Biochemist: The target is a UPF0033 domain-containing protein from Chloroflexota: MDRRQSDRTYQLIGCPDFLSHRKGIPMALKQLDVRGEICPYPMMKTVQALKKLSPADQGLEVITDHAPALETIPTQAARLGYQATIEETGSPEWRITLTRS

The starting nanobody, numbered sequentially, is: QVQLVESGGGLVQAGGSLRLSCAASGRLSRDAAMGWFRQAPGKEREIVGAILSSGAFTYYADSVRGRVTISRDYAQNTVYLQMNSLKPEDTAVYYCAANHRRIIFHGGGEEVYDYWGQGTQVTVSS

A model of the two together, with the target as the first chain:
């Protein structure tokens, strides 16, 4: 949950958890909340935020309630060297996690 | 224990259509996200597409976009891959994959999937 700290490869029911890239080290992800925004702002703000990341940042978590962003954000992030996962966190609400490839 | 079983593969002529099915057995959650992958001879396995657990978003790889559709039957716990306008390049073993979370990987990323089927062969003749 959200506890996002959680977890992973392990377990499952009712626990977050276990992603292998999260083993033992908290992620240094910046967060960007673009709920309530529509094209082109979720994608534009995401690209701008990715370009501002320092080498110490592992990536960006983007929260959106705009379904077209599920295509546009990962597509543009890939051009900047970021891979994406899309998690459904509400209806309509998604968390797009962008991490360096 | 979760088991995924693909079916519907076979031989088809170029330009033809084929529908693959992936039936899940065991205790796969209705919250599971599902993906389709394929591996052509001599190549690495690549994503074909993925669907969120709710079906609100479906990802398709560029190589198949416009020619395939992923759909889901929650009552039968089955995911389908409808493939149209098939080309010889689509010849591969097709795998379905799942995880227990409401997550898909946009692009490749086999690592987010916990369960995999055995694969079904699709052969497209010229």
């Amino acid at each position: 949950m959200d506890r996002r700290q959680s977890d992973r490869t392990y377990q499952l029911i009712g626990c977050p958890d276990f992603l292998s890239h999260r083993k033992g080290i908290p992620m240094a992800l910046k967060q960007l909340d673009v709920r309530g925004e529509i094209c082109p702002y979720p994608m534009m703000k995401t690209v701008q935020a990715l370009k501002k990341l320092s080498p110490a940042d592992q990536g960006l978590e983007v929260i959106t309630d705009h379904a077209p962003a599920l295509e546009t954000i990962p597509t543009q992030a890939a051009r900047l060297g970021y891979q994406a996962t899309i998690e459904e966190t509400g209806s309509p609400e998604w968390r797009i996690t962008l991490t360096r490839s | 224990q979760v088991q995924l079983v693909e079916s519907g593969g076979g031989l088809v002529q170029a330009g033809g259509s084929l529908r693959l099915s992936c039936a899940a057995s065991g205790r796969l959650s209705r919250d599971a996200a599902m993906g389709w992958f394929r591996q052509a001879p001599g190549k690495e396995r690549e994503i074909v597409g993925a669907i969120l657990s709710s079906g609100a978003f479906t990802y398709y790889a560029d190589s198949v976009r416009g020619r395939v559709t992923i759909s889901r039957d929650y009552a039968q716990n089955t995911v389908y891959l409808q493939m149209n306008s098939l080309k010889p390049e689509d010849t591969a073993v097709y795998y379905c994959a799942a995880n227990h979370r409401r997550i898909i990987f946009h692009g490749g990323g086999e690592e987010v999937y916990d369960y995999w089927g055995q694969g079904t062969q699709v052969t497209v003749s010229s």

Structural biologist: All structures and binding outcomes here are computed, not measured.

Biochemist: What's the predicted binding outcome of I104T?

Structural biologist: A reduction. Ile104, in the binder's CDR3 loop, rests against target Ile86, and their backbones hydrogen-bond. With threonine, no reliable binding pose emerges. A smaller, polar side chain probably suits that hydrophobic neighbour poorly.

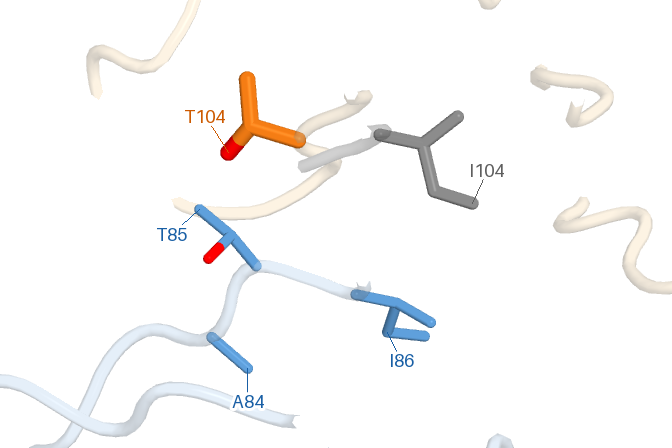
I104T overlaid on the earlier pose near target Ala84, Thr85 and Ile86, with the old side chain gray, the new orange and the target blue. Each close-up shows one of several predicted models, with close polar atoms joined by dashes; the text counts only contacts that most of the models share.

Biochemist: Does the S53A/I103T variant retain less affinity than the running best?

Structural biologist: No, it's predicted to hold more, and becomes the running best. In CDR2, Ser53 only grazes target Glu88, whereas Ala53 hydrogen-bonds to it through the backbone. Residue 103 keeps target Glu87 but releases Thr85. Binder Arg102 gains a salt bridge to Glu88, while framework Arg65 loses its bridge to target Glu71. Either mutation could be responsible.

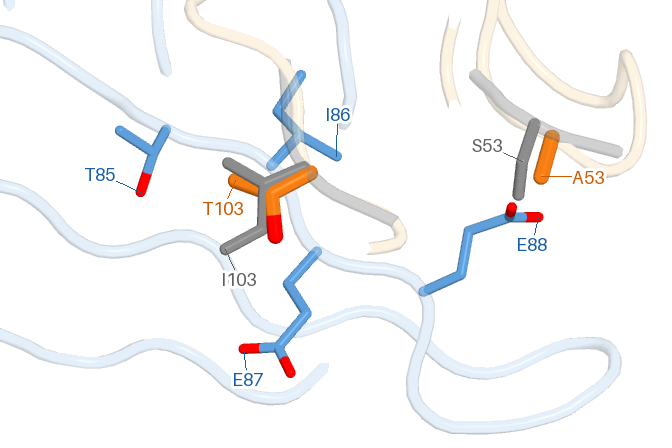
S53A and I103T beside target Thr85, Glu87 and Glu88.

Biochemist: Do L52N and I104N compromise recognition?

Structural biologist: Yes, severely, in the prediction. Binder Leu52 lies against target Ile86 and Glu88, and Ile104 pairs with Ile86. The asparagines yield no dependable pose, perhaps because polar amides replace hydrophobic side chains around Ile86.

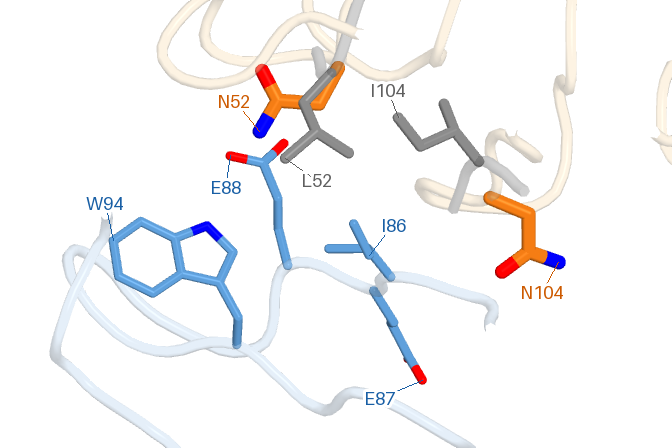
L52N and I104N overlaid on the earlier pose near target Ile86 and Glu88.

Biochemist: What comes of R102N with T103E?

Structural biologist: A predicted reduction. Asn102 loses arginine's salt bridge, packing and backbone bond with target Glu88, and CDR2 loses Glu88 contacts too. Glu103 touches target Thr85 but brings negative charge near Glu87, probably repelling it. Binder Arg65 regains its bridge, evidently without compensating.

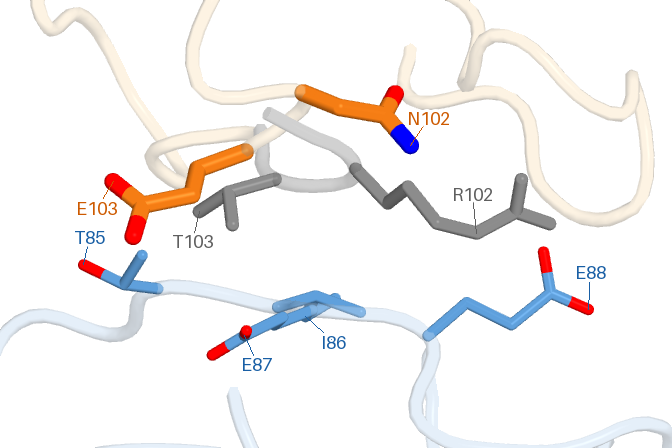
R102N and T103E beside target Thr85, Glu87 and Glu88.

Biochemist: Does S54L/H106L retain less affinity?

Structural biologist: Yes, far less is predicted, with no convincing pose. Binder Ser54 hydrogen-bonds to target Glu88 through backbone and hydroxyl, and leucine lacks that hydroxyl. Binder His106 contacts target Pro74 and Ile86 and pairs with Ala84's backbone, so losing its ring may also matter.

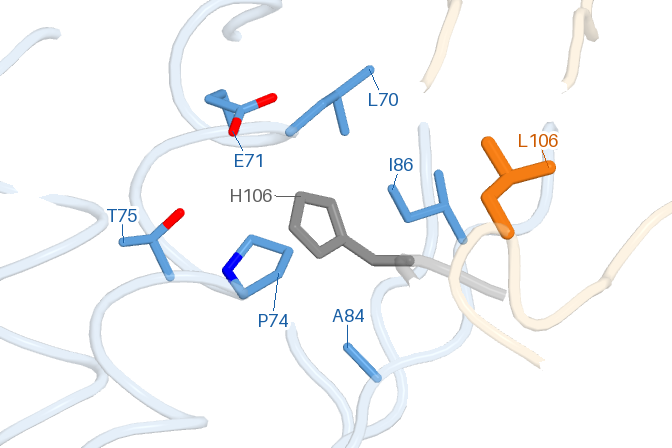
H106L overlaid on the earlier pose near target Pro74, Ala84 and Ile86.

Biochemist: Do I104L and F105L compromise recognition?

Structural biologist: No, modelled recognition is essentially unaffected, so the running best stays. Leu104 preserves the backbone bond to target Ile86, and Leu105 covers target Gln83 as well as phenylalanine's partner, Thr85. Binder Ala56 picks up target Trp94, while binder Thr103 leaves Glu87. Both positions apparently tolerate leucine.

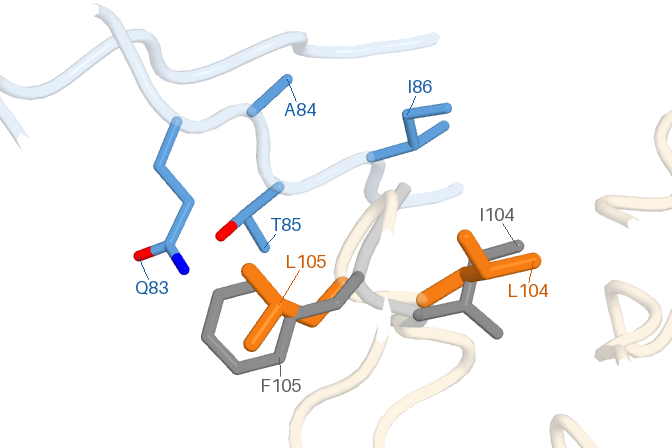
I104L and F105L beside target Gln83, Thr85 and Ile86.

Biochemist: What's the outcome of A53H?

Structural biologist: No meaningful predicted shift, and it isn't kept. Histidine loses alanine's backbone bond to target Glu88, which also loses binder Leu52's packing and Arg102's salt bridge. Binder His106 newly touches target Glu71, possibly offsetting that.

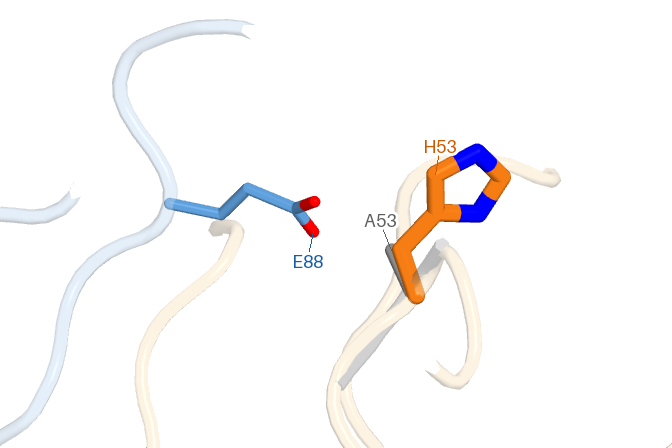
A53H beside target Glu88.

Biochemist: Does H106Y retain less affinity?

Structural biologist: No, it's predicted to hold far more, making it the running best. Tyrosine keeps histidine's contact with target Pro74 and backbone bond to Ala84. It gives up Ile86 but presses against Glu71 and Ala84, and hydrogen-bonds to Glu71 and Thr75. The larger ring probably fills the space between the target's helix and strand better.

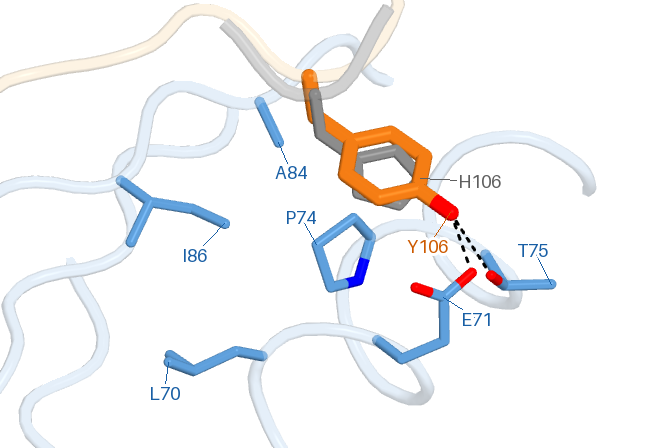
H106Y among target Glu71, Pro74, Thr75 and Ala84.

Biochemist: Do L52H and Y106E compromise recognition?

Structural biologist: Yes, badly, by prediction, and no trustworthy pose remains. Glutamate removes the ring lying on target Pro74 and would put like charge near Glu71. Histidine may also cover target Ile86 less well than binder Leu52 does.

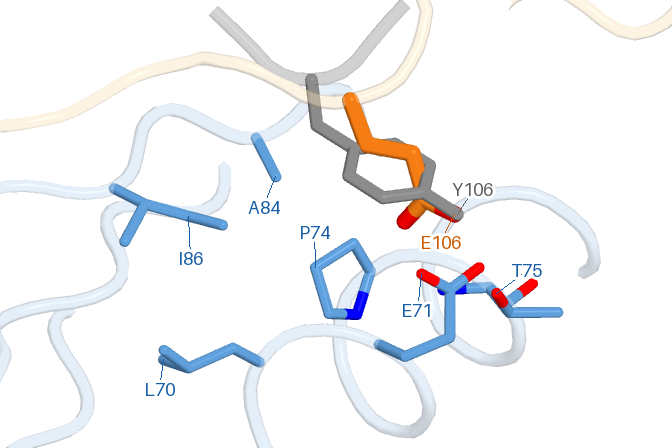
Y106E overlaid on the earlier pose near target Glu71, Pro74 and Thr75.

Biochemist: What's the binding outcome of F105I with Y106W?

Structural biologist: A predicted improvement, and both carry forward. Ile105 touches target Gln83 and Thr85, as phenylalanine does. Trp106 keeps the packing on target Glu71, Pro74 and Ala84 and the backbone bond, while binder Arg65 recovers its Glu71 bridge. Tyrosine's side-chain hydrogen bonds vanish, suggesting that aromatic surface matters more, though neither mutation earns sole credit.

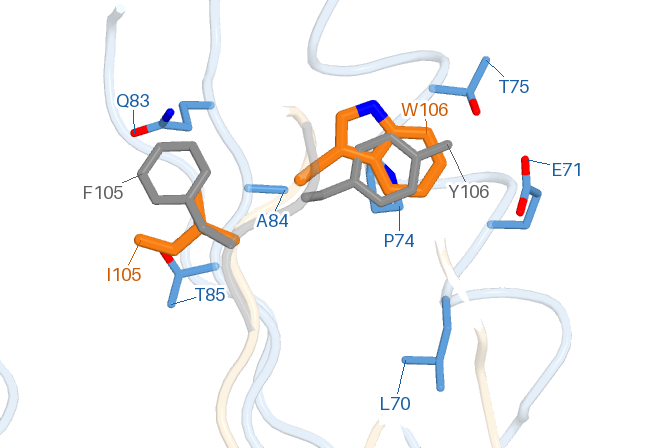
F105I and Y106W beside target Glu71, Pro74, Gln83 and Thr85.

Biochemist: Does L52F/R102V retain less affinity?

Structural biologist: Yes, much less is expected, and the pose is uncertain. Valine cannot reproduce binder Arg102's salt bridge to target Glu88, and phenylalanine may crowd leucine's spot against Ile86 and Glu88.

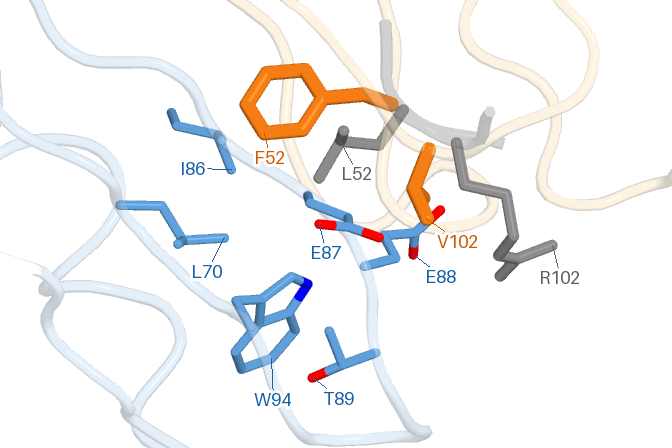
L52F and R102V overlaid on the earlier pose near target Ile86 and Glu88.

Biochemist: Does I104Y compromise recognition?

Structural biologist: Yes, predicted recognition drops sharply, with no credible pose. Tyrosine may be too bulky for residue 104 to keep its backbone paired with target Ile86. Unlike position 106, this one seems to prefer a medium aliphatic side chain.

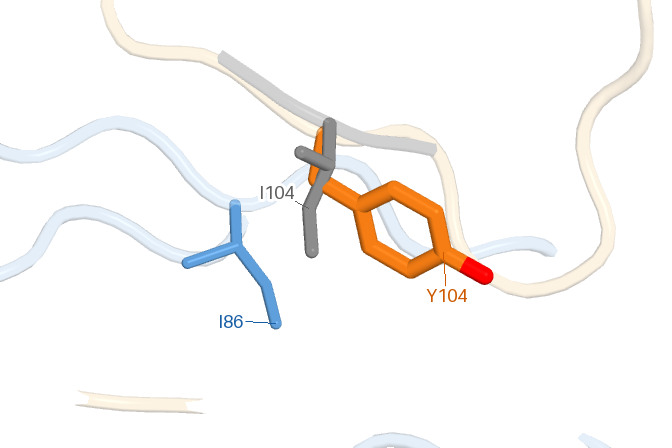
I104Y beside target Ile86.

Biochemist: What comes of S54G with R102Q?

Structural biologist: A large predicted reduction. Both residues keep their backbone bonds to target Glu88, but serine's hydroxyl bond and arginine's packing and salt bridge disappear. Binder Leu52 also leaves target Ile86, and binder Phe57 leaves Glu71. Backbone bonds alone seem insufficient around Glu88.

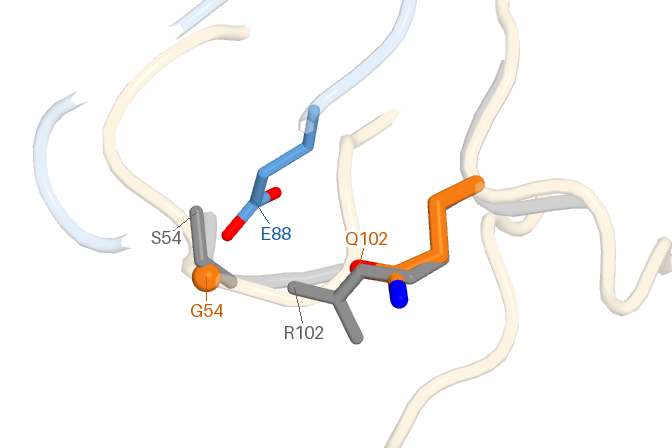
S54G and R102Q beside target Glu88.

Biochemist: Does L52I/S54N retain less affinity?

Structural biologist: Yes, far less in the prediction, and the pose moves. Ile52 only brushes target Ile86, losing leucine's packing there and on Glu88. Asn54 loses serine's hydrogen bonds to Glu88. Similar chemistry apparently can't make up for different shapes here.

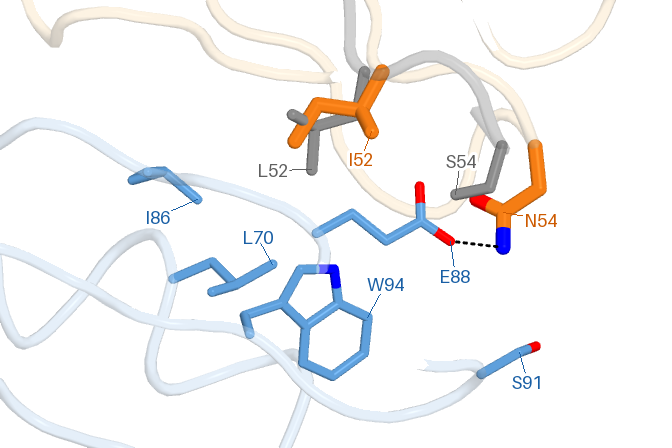
L52I and S54N near target Ile86 and Glu88.

Biochemist: Does D31R compromise recognition?

Structural biologist: Yes, modelled recognition is weaker. At this CDR1 position, neither aspartate nor arginine touches the target consistently, so contacts don't explain it.

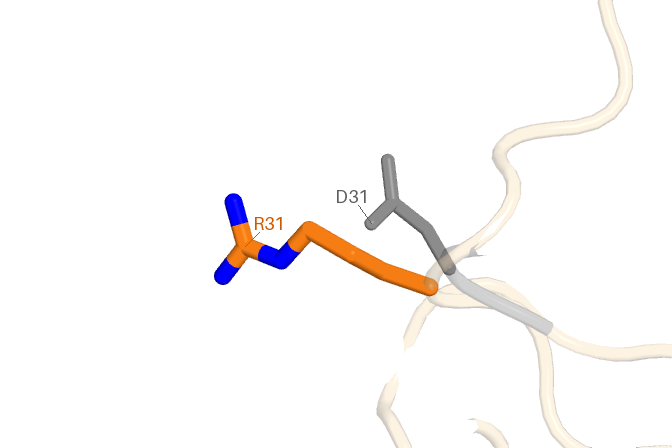
D31R, with no target residue close enough to draw.

Biochemist: What's the outcome of T103I with W106N?

Structural biologist: A large predicted reduction. Residue 103 only skims the target strand either way. Asn106 loses tryptophan's packing on target Glu71, Pro74 and Ala84, plus the backbone bond. The missing ring is the likelier cause, though it isn't isolated.

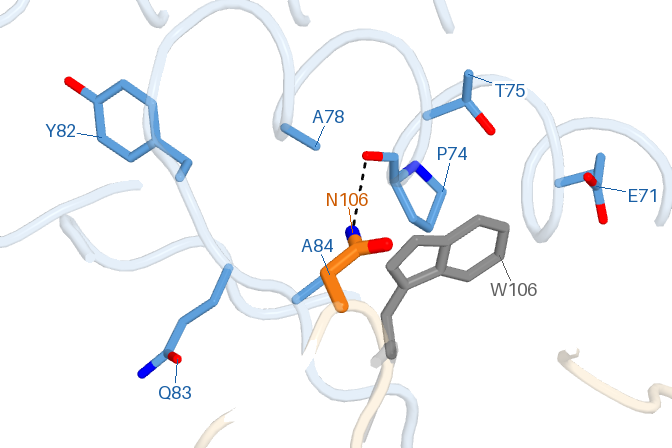
W106N near target Glu71, Pro74 and Ala84.

Biochemist: Does T103D/I104V retain less affinity?

Structural biologist: Yes, far less is predicted, without a reliable pose. Aspartate puts negative charge where threonine skims target Glu87, echoing T103E. Valine also shortens the residue paired with target Ile86, so either could contribute.

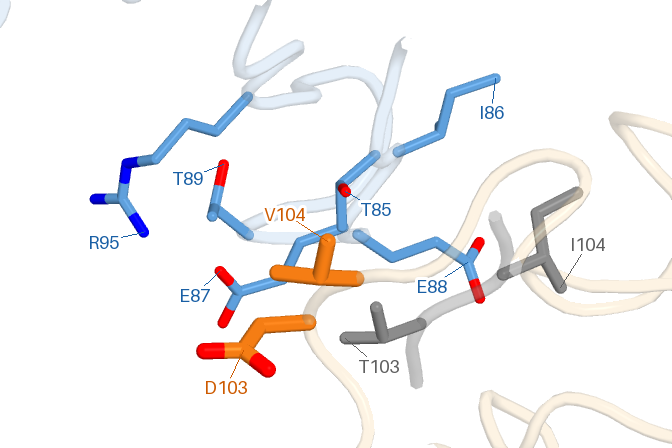
T103D and I104V overlaid on the earlier pose near target Ile86 and Glu87.

Biochemist: Which design is best overall?

Structural biologist: The one carrying S53A, I103T, F105I and H106W, predicted to bind far better than the start, with a confidently modelled interface: QVQLVESGGGLVQAGGSLRLSCAASGRLSRDAAMGWFRQAPGKEREIVGAILASGAFTYYADSVRGRVTISRDYAQNTVYLQMNSLKPEDTAVYYCAANHRRTIIWGGGEEVYDYWGQGTQVTVSS

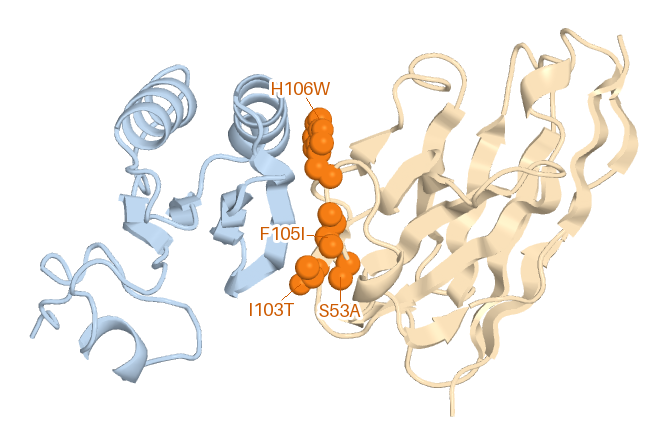
The final complex, target pale blue and binder pale orange, with changed side chains as orange spheres.

Biochemist: So what does this target want from a binder?

Structural biologist: The predictions favor CDR3 running along the target's strand, with binder residues 102, 104 and 106 backbone-bonded to Glu88, Ile86 and Ala84. Position 106 wants a large aromatic, tryptophan or tyrosine, against target Glu71 and Pro74. Position 104 suits isoleucine or leucine, while 105 accepts either, or phenylalanine.

Target Glu88 is best served by binder Arg102's charge and Ser54's hydroxyl, with Ala53 adding a backbone bond. Binder Leu52 and Phe57 cover target Ile86, and binder Arg65 bridges to Glu71.

The predictions discourage acids at 103 or 106, small polar or bulky residues at 104, and dropping the ring at 106. Replacing Leu52, Ser54 or Arg102 also looks costly, although those changes always come paired with another mutation.